Reviewing antibody designs against a DUF1259 domain-containing protein from Weizmannia acidilactici

The most distinctive residue of this site is a lysine, set in a helix near the end of the target chain, with an acidic neighbor on one side and a greasy patch close by. The target is a DUF1259 domain-containing protein, and the binder is an antibody Fv with a heavy and a light variable domain, VH and VL. All structures here, and the direction of every change in binding, come from computation; none has been measured.

Target sequence: MIVSHPFCVVQRLRNINATILGRRTRSTLSLPFALSFENNRNGRTLNLGETVILENEINPFLTALRKRGITVTAVHNHRLFDSPRLMYMHWENVGNPFEFAQNSISTAKEAGLF
Starting antibody: VH: QVQLQQSGAELVKPGASVKLSCKASGYSFTSSEMNWVRQRPEQGLEWIGWIFVSSGRTQYNEKFKGKATLTTDTSSSTAYMQLSRLTSEDSAVYFCARLDFKTPKYYWGQGTLVTVSA VL: DIVMTQSPATLSVTPGDRVSLSCRASQSVEFFLHWYQQKSHESPRLLIKYASVLVSGIPSRFSGSGSGSDFTLSINSVEPEDVGVYYCQNSFIDPYTFGAGTKLELK

Co-folded model of the target and the binder:
Amino acid sequence: MIVSHPFCVVQRLRNINATILGRRTRSTLSLPFALSFENNRNGRTLNLGETVILENEINPFLTALRKRGITVTAVHNHRLFDSPRLMYMHWENVGNPFEFAQNSISTAKEAGLF
Amino acid sequence: QVQLQQSGAELVKPGASVKLSCKASGYSFTSSEMNWVRQRPEQGLEWIGWIFVSSGRTQYNEKFKGKATLTTDTSSSTAYMQLSRLTSEDSAVYFCARLDFKTPKYYWGQGTLVTVSA
Amino acid sequence: DIVMTQSPATLSVTPGDRVSLSCRASQSVEFFLHWYQQKSHESPRLLIKYASVLVSGIPSRFSGSGSGSDFTLSINSVEPEDVGVYYCQNSFIDPYTFGAGTKLELK
């Protein structure tokens, strides 16, 4: 049980060869895959996901998340001057944090993000 | 009940190739990943790679790239691993395993012994 | 690659002993750390998932603790059937890596 962590963030960077204004980026602001867990009530947490995502990955990832009953809450870009075009997707639920983490990672594998 | 039934022991010569099988039953094969793990005599466990059955996507431990090739046959619910250019250092027990950790999805096959001997 | 370092390599015990097995990751694996038991001539068996979650059907004498890079498997009263090798495993970043194992044996 994650009792000693009032909130927890799991983060890694996607391996995408990307530039912003012609400069390579490996920033946590440009290439994140991140999960957060907070507000634990009896083993149920508020679970949030965010990832950078390529245009052709959006529909596969969305479909796979929805198949697992996970709410997709946003799809958008952050920046105007990136190459390739970097989009961002957000998903969320309230539930068991280990299930959310496993479902998020498995869905990302299924859709080809990893 | 979930079962991963692996193919029988192999005795092969150096330089040969072998194709190991792992037949799955008792769950939806196409909605999962299959992992392969090696255990050499008197040694620990080494992750070889996974294959995500629905897409055919694979990820390999760098140590095994060029050595191992993972495939599946969805019509027979069977995962395969081909090992090529075998040497005596490839002599080991090879396991297939479900490692997705969602209850009740963490199962191991019984292992296949591969012996490489001149 | 994340290197998983287990200690001790071998632990000799008497039934009833309280024991702790250490696993250290070379970089953080968050809570994506799992413990297995492997008895002679058997496949590995999952004991603890996500550092601290006891798997259904595993005796309550087993427990896990830690997060990030330092993890412990505890057996509060060893039984003779606990003899075997114990492995920790990273599932945070590919490649999934296992420690070299701790062999638990009777004196």

Residues are numbered sequentially along each chain. The lysine is target K109. In the starting design, VH E33 forms a salt bridge with it, VH W50 packs against it and VL Y96 hydrogen-bonds to it. VH F52 lies on target E110, while VH R57 reaches the chain end at target G112 and F114. VH D100 and K102 meet the helix at target Q102. On the VL side, F31, F32, Y50 and V53 cover a patch that includes target V10, F98, A101 and I105. This design is the first reference, and each mutant is compared with the reference of its moment.

The first mutant carries VL F92L, in the third light-chain loop. It ranks worse than the reference in the predictions, which stays in place. F92 packs on target V10 and makes a backbone hydrogen bond to target R12, and L92 keeps both. The listed contacts therefore don't explain the loss.

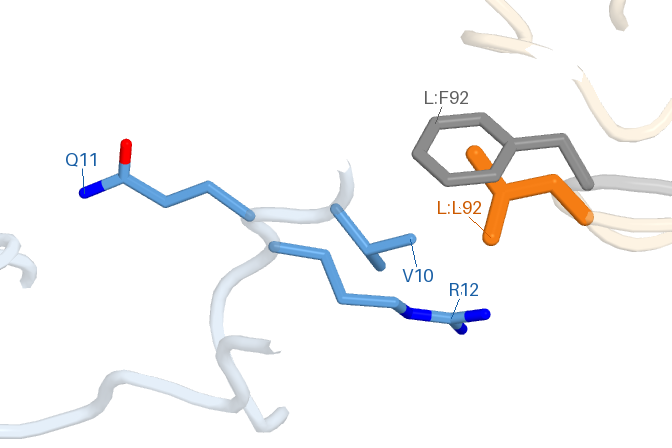
VL F92L beside target V10, Q11 and R12, with the old side chain in gray, the new one in orange and the target in blue. Each close-up shows one of several predicted models, with close polar atoms joined by dashes; a bond that most other predictions lack is treated as absent in the text.

Next comes VL F31R, in the first light-chain loop. This mutant is expected to be a much weaker binder, so the reference is kept. F31 sits among target I2, C8, F37, F98 and A101, a mostly nonpolar setting. With R31 the model finds no pose it can trust. A likely reason is that a charged side chain is poorly suited to such greasy surroundings.

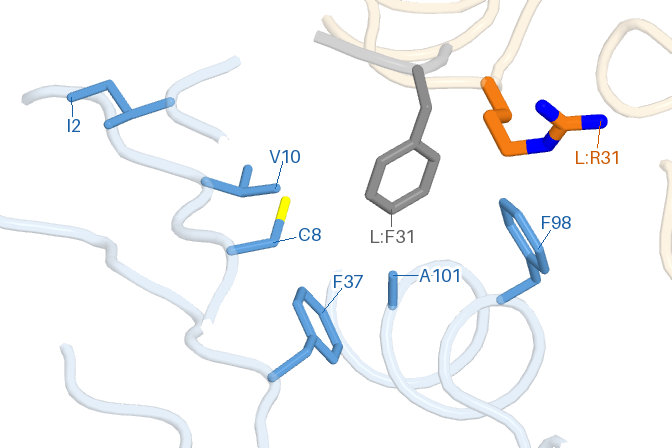
VL F31R and the target residues I2, C8, V10, F37, F98 and A101.

Two edits in and just after the second heavy-chain loop are tried together, VH S54N + Q59L. The pair scores about level with the reference, and the reference is retained. S54 has only a slight touch on target E110, and Q59 a similar one on target F114; neither replacement holds a steady contact. With so little at stake at either position, a flat result is unsurprising.

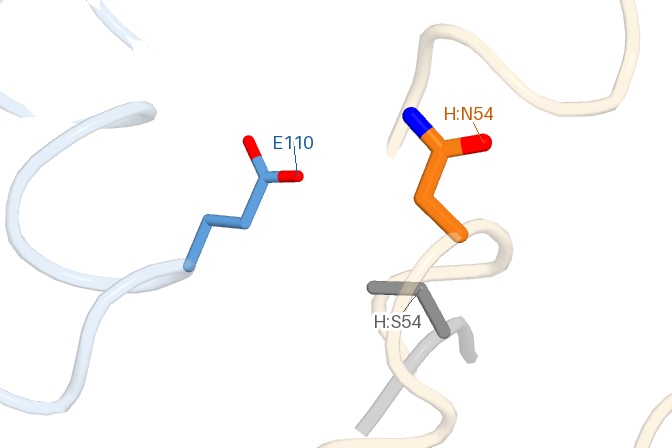
VH S54N near target E110.

VH D100P changes the third heavy-chain loop. The mutant falls far below the reference in the computed ranking and isn't adopted. D100 makes a backbone hydrogen bond to target Q102, whereas P100 leaves no reliable pose to read. Proline restricts the backbone, which may be costly where the backbone itself makes the contact.

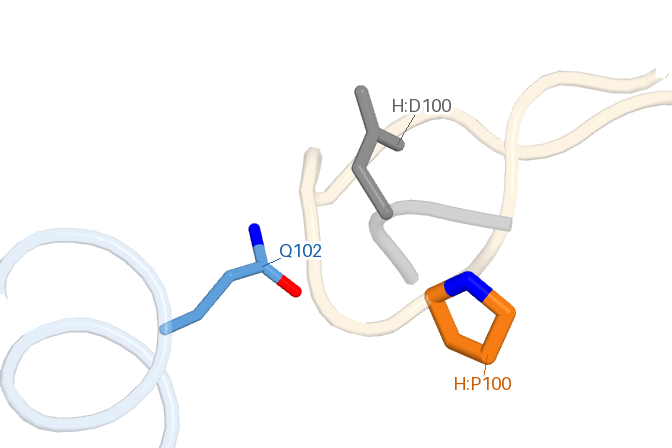
VH D100P and target Q102.

With VH E33K, the edit falls on the salt bridge to target K109. Predicted binding is far weaker, and the reference stands. E33 offers a negative charge to a positive lysine; K33 places a second positive charge there, and the modelled complex loses its definition. Repulsion between like charges is the probable cause.

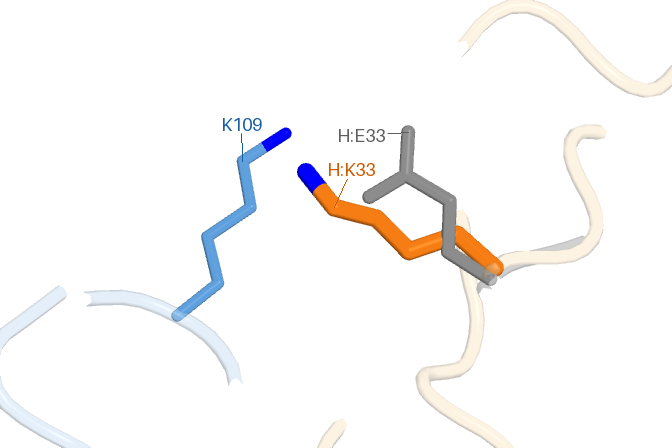
VH E33K, laid onto the earlier design's pose, with target K109.

VH R57S shortens a side chain in the second heavy-chain loop. This mutant is expected to be a stronger binder and becomes the reference. R57 packs on target G112 and hydrogen-bonds to the backbone of F114; S57 only grazes target E110. Nearby, VH F52 gains target S106, and VH S55 packs on and hydrogen-bonds to E110. Against that, the VH E33 salt bridge to K109 disappears from the model, as does VL F31's packing on target F37 and A101. The smaller residue may let the loop settle closer to E110, but with gains and losses this mixed, the contacts explain the result only in part.

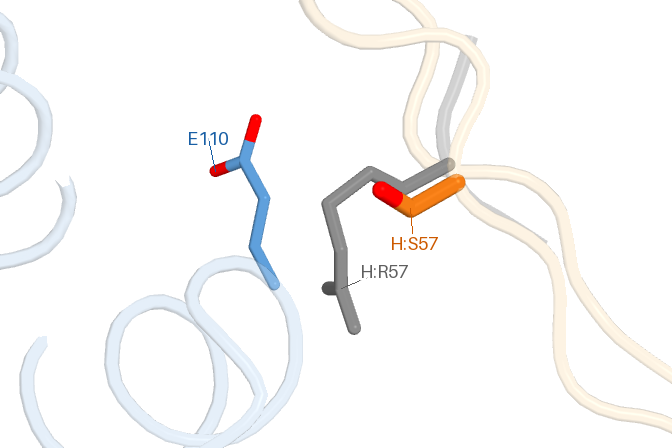
VH R57S beside target E110, with the old binder laid onto the new pose.

On the new reference, VL F31M + F32I replaces two neighboring aromatic rings with aliphatic side chains. The double mutant ranks far worse by prediction, and the reference is unchanged. F31 now packs on target M1, I2, C8 and V10, and F32 on V10, A101 and I105. Neither replacement has a dependable pose. Both new residues are still hydrophobic, so greasiness alone seems not to be enough, and the loss of aromatic surface may matter. The pair can't say which position is the more sensitive.

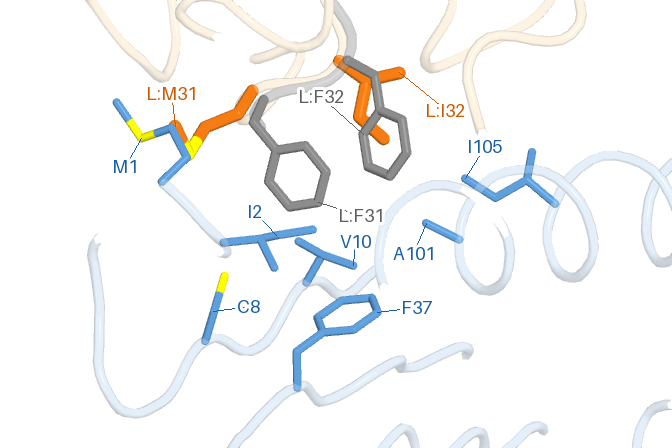
VL F31M and F32I, laid onto the earlier design's pose, with target M1, I2, C8, V10, F37, A101 and I105.

VH F52R puts a charge in the second heavy-chain loop. Its score lies far below that of the reference, which is kept; much weaker binding is predicted. F52 packs on target S106, K109 and E110, and R52 has no trustworthy placement. Although E110 could in principle attract an arginine, K109 would repel it, and the aromatic surface is gone.

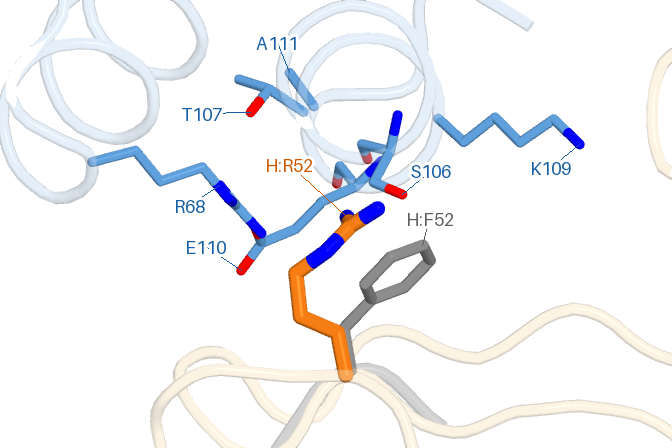
VH F52R, laid onto the earlier design's pose, with target R68, S106, T107, K109, E110 and A111.

VH K102Y swaps a lysine for a tyrosine in the third heavy-chain loop. The mutant is predicted to bind more strongly than the reference and takes its place. K102 packs on target E99, Q102 and N103 and hydrogen-bonds to N103. Y102 gives up N103 but packs on N96, F98, E99 and Q102. The VH E33 salt bridge to K109 also returns, while VL F92 loses a backbone hydrogen bond to K109. An aromatic ring probably suits the surface around F98 better than a flexible, charged chain.

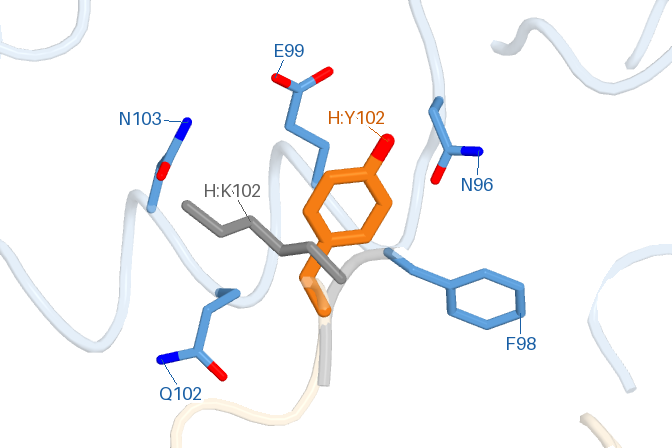
VH K102Y with target N96, F98, E99, Q102 and N103.

VH S57H revisits the position that went from arginine to serine. This time the mutant ranks worse in the computed comparison, and S57 stays. S57 hydrogen-bonds to the backbone of target E110; H57 packs on A111 and G112 instead. Across the interface, VL E30 loses its salt bridge with target R12. The larger side chain may crowd out the compact arrangement that serine allows.

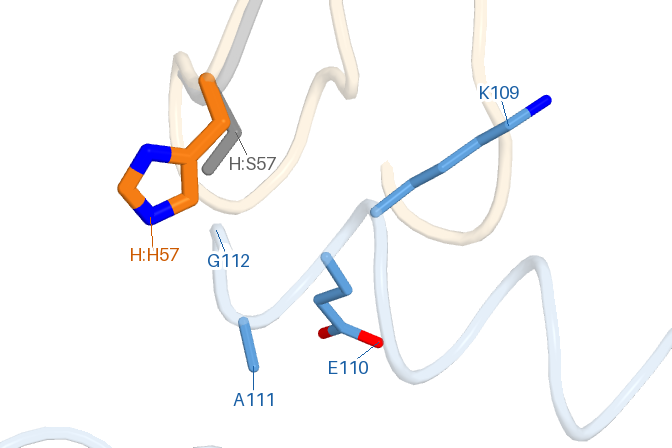
VH S57H with target K109, E110, A111 and G112.

The next mutant joins VH S57M + VL Y50R. It is expected to be a far weaker binder, leaving the reference as it is. S57 has its hydrogen bond to the E110 backbone, while VL Y50 packs on target F98 and hydrogen-bonds to Q102. Neither M57 nor R50 is placed with confidence. Methionine is bulkier than serine, and arginine gives up an aromatic ring beside F98, but the blame can't be divided between them.

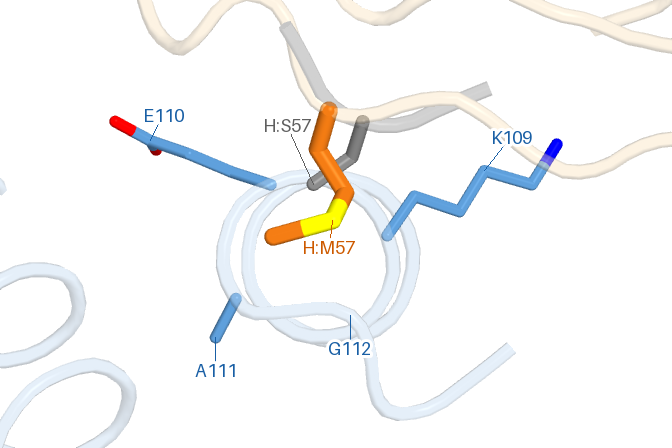
VH S57M with target K109, E110, A111 and G112.

VL I93F enlarges a side chain in the third light-chain loop. The mutant scores below the reference in the predictions and is set aside. I93 packs on target R12, F33, I105 and F114; F93 keeps all four and adds a backbone hydrogen bond to K109. Elsewhere, however, the VH E33 salt bridge to K109 is lost. The bulkier ring may shift the two domains slightly, at the expense of that charge pair.

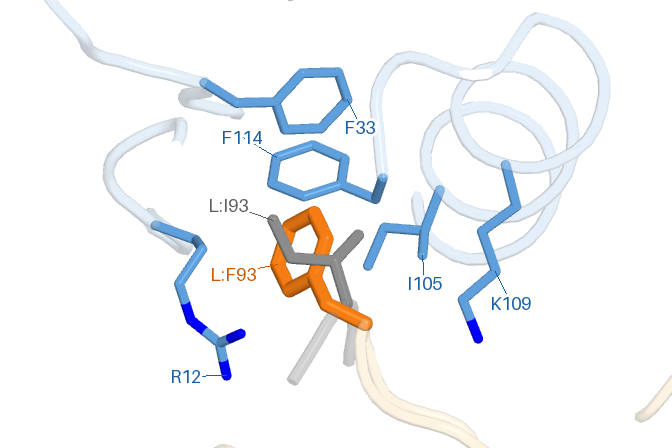
VL I93F with target R12, F33, I105, K109 and F114.

VH S54P + Y102K pairs a proline with a return to lysine. Together they rank far worse by prediction, and the reference holds. S54 now hydrogen-bonds to target E110, and Y102 packs on N96, F98, E99 and Q102; the mutant has no reliable pose at either position. Y102K alone would simply restore the previous reference, which was modelled well and ranked only plainly behind. The extra damage therefore points to P54, alone or in combination with K102.

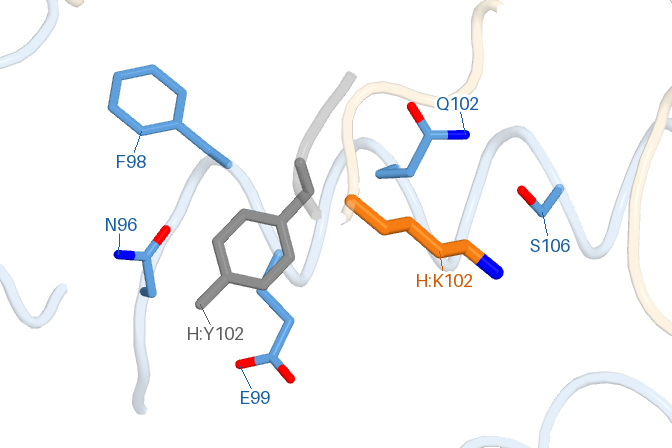
VH Y102K, laid onto the earlier design's pose, with target N96, F98, E99, Q102 and S106.

VH E33Q keeps roughly the size of the glutamate but removes its charge. The mutant is predicted to bind far more weakly, so E33 remains. E33 packs on K109 and forms the salt bridge; Q33 has no settled pose. Since glutamine is so close in size, the missing negative charge is the likeliest reason.

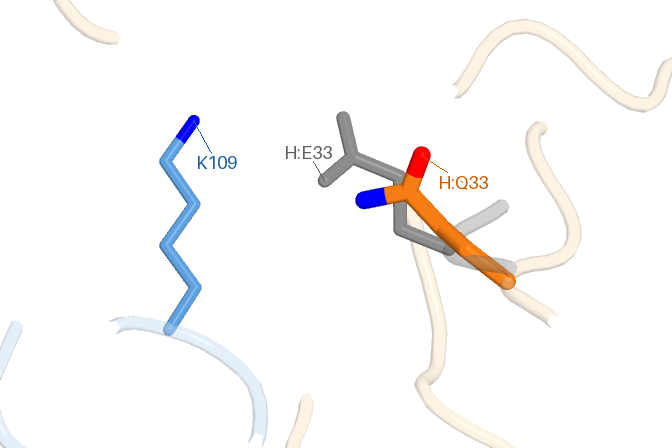
VH E33Q with target K109.

VL D94Y exchanges an acid for an aromatic residue in the third light-chain loop. Much weaker binding is expected, and the reference is retained. D94 packs on target R12 and forms a salt bridge with it; Y94 packs on F114 instead. VH Y102 also loses its packing on N96, and VH F52 its packing on S106. A neutral ring can't replace the charge pairing with R12, which probably accounts for much of the drop.

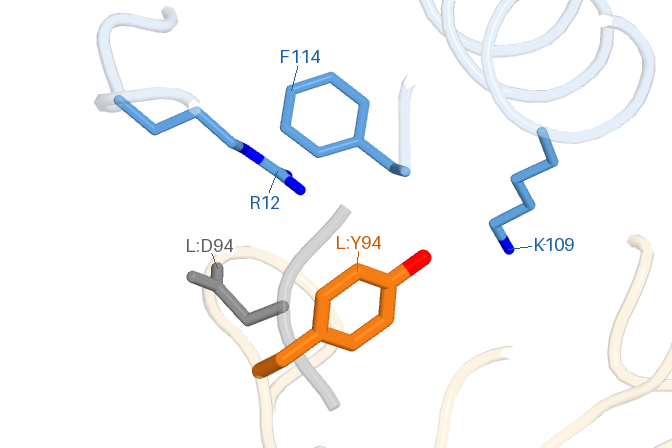
VL D94Y with target R12, K109 and F114.

VH F52W + VL F92P changes one residue in each domain. The pair ranks better than the reference in the predictions and replaces it. W52 packs on the same S106, K109 and E110 as F52 did. F92 packs on target V10, R12, F33, L35 and I105, while P92 keeps only I105 and adds a backbone hydrogen bond to K109. VH S55 now hydrogen-bonds to the backbone of K109 rather than E110. Tryptophan's larger aromatic surface may help, but neither edit was tried alone, so the credit stays shared.

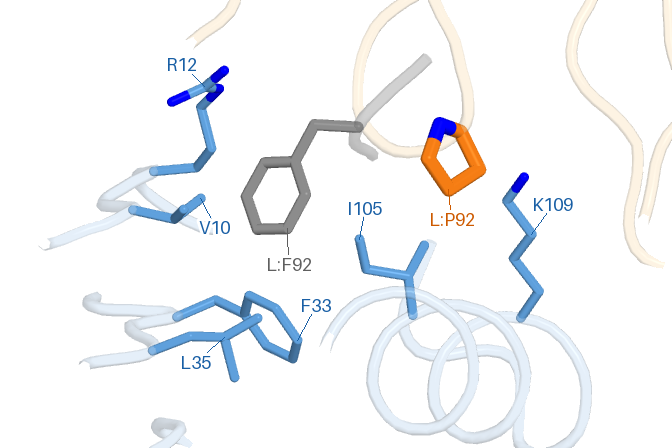
VL F92P with target V10, R12, F33, L35, I105 and K109.

This last mutant is the overall best, predicted to bind far better than the starting design. It differs from it by VH F52W, R57S and K102Y and VL F92P.

Best design: VH: QVQLQQSGAELVKPGASVKLSCKASGYSFTSSEMNWVRQRPEQGLEWIGWIWVSSGSTQYNEKFKGKATLTTDTSSSTAYMQLSRLTSEDSAVYFCARLDFYTPKYYWGQGTLVTVSA VL: DIVMTQSPATLSVTPGDRVSLSCRASQSVEFFLHWYQQKSHESPRLLIKYASVLVSGIPSRFSGSGSGSDFTLSINSVEPEDVGVYYCQNSPIDPYTFGAGTKLELK

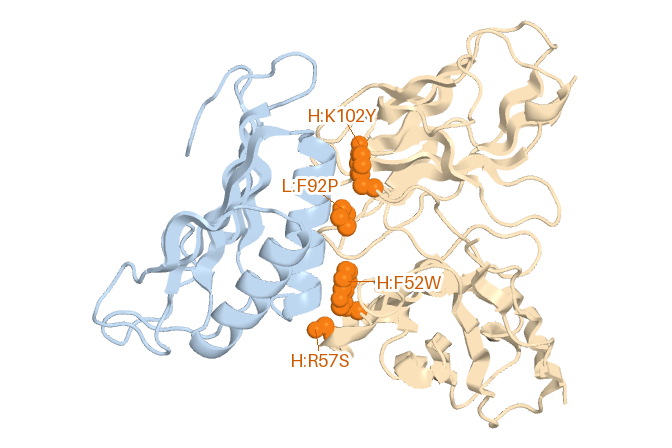
The whole final complex, with the target in pale blue, the binder in pale orange and the side chains that differ from the start as orange spheres.

What this target wants, as far as the predictions show, starts with a negative charge for K109. VH E33 supplies it, and both lysine and glutamine there rank far worse, although one improved mutant did lack the modelled salt bridge. VH 52 favors an aromatic residue over K109 and E110: phenylalanine works, tryptophan appears in the best design, and arginine fares badly. VH 57 favors small serine over arginine or histidine; methionine was tested only alongside another edit. VH 102 favors tyrosine over lysine beside F98.

On the VL side, F31 and F32 should stay aromatic against the greasy patch. Arginine at 31 is strongly disfavored, and the aliphatic pair failed together. D94 is best kept acidic for R12, and I93 is better left as isoleucine than enlarged to phenylalanine. Position 92 is less clear: leucine ranks worse than phenylalanine, while proline is accepted only in company with W52. VL Y50, facing F98 and Q102, is worth keeping, though its one edit came with another. VH W50 and VL E30, V53 and Y96 also make contacts in the best design but were never varied, so their importance remains open.

The main things to avoid are positive charge facing K109 or buried in the greasy patch, bulk at VH 57, and proline at VH 100. Proline at VH 54 is also suspect.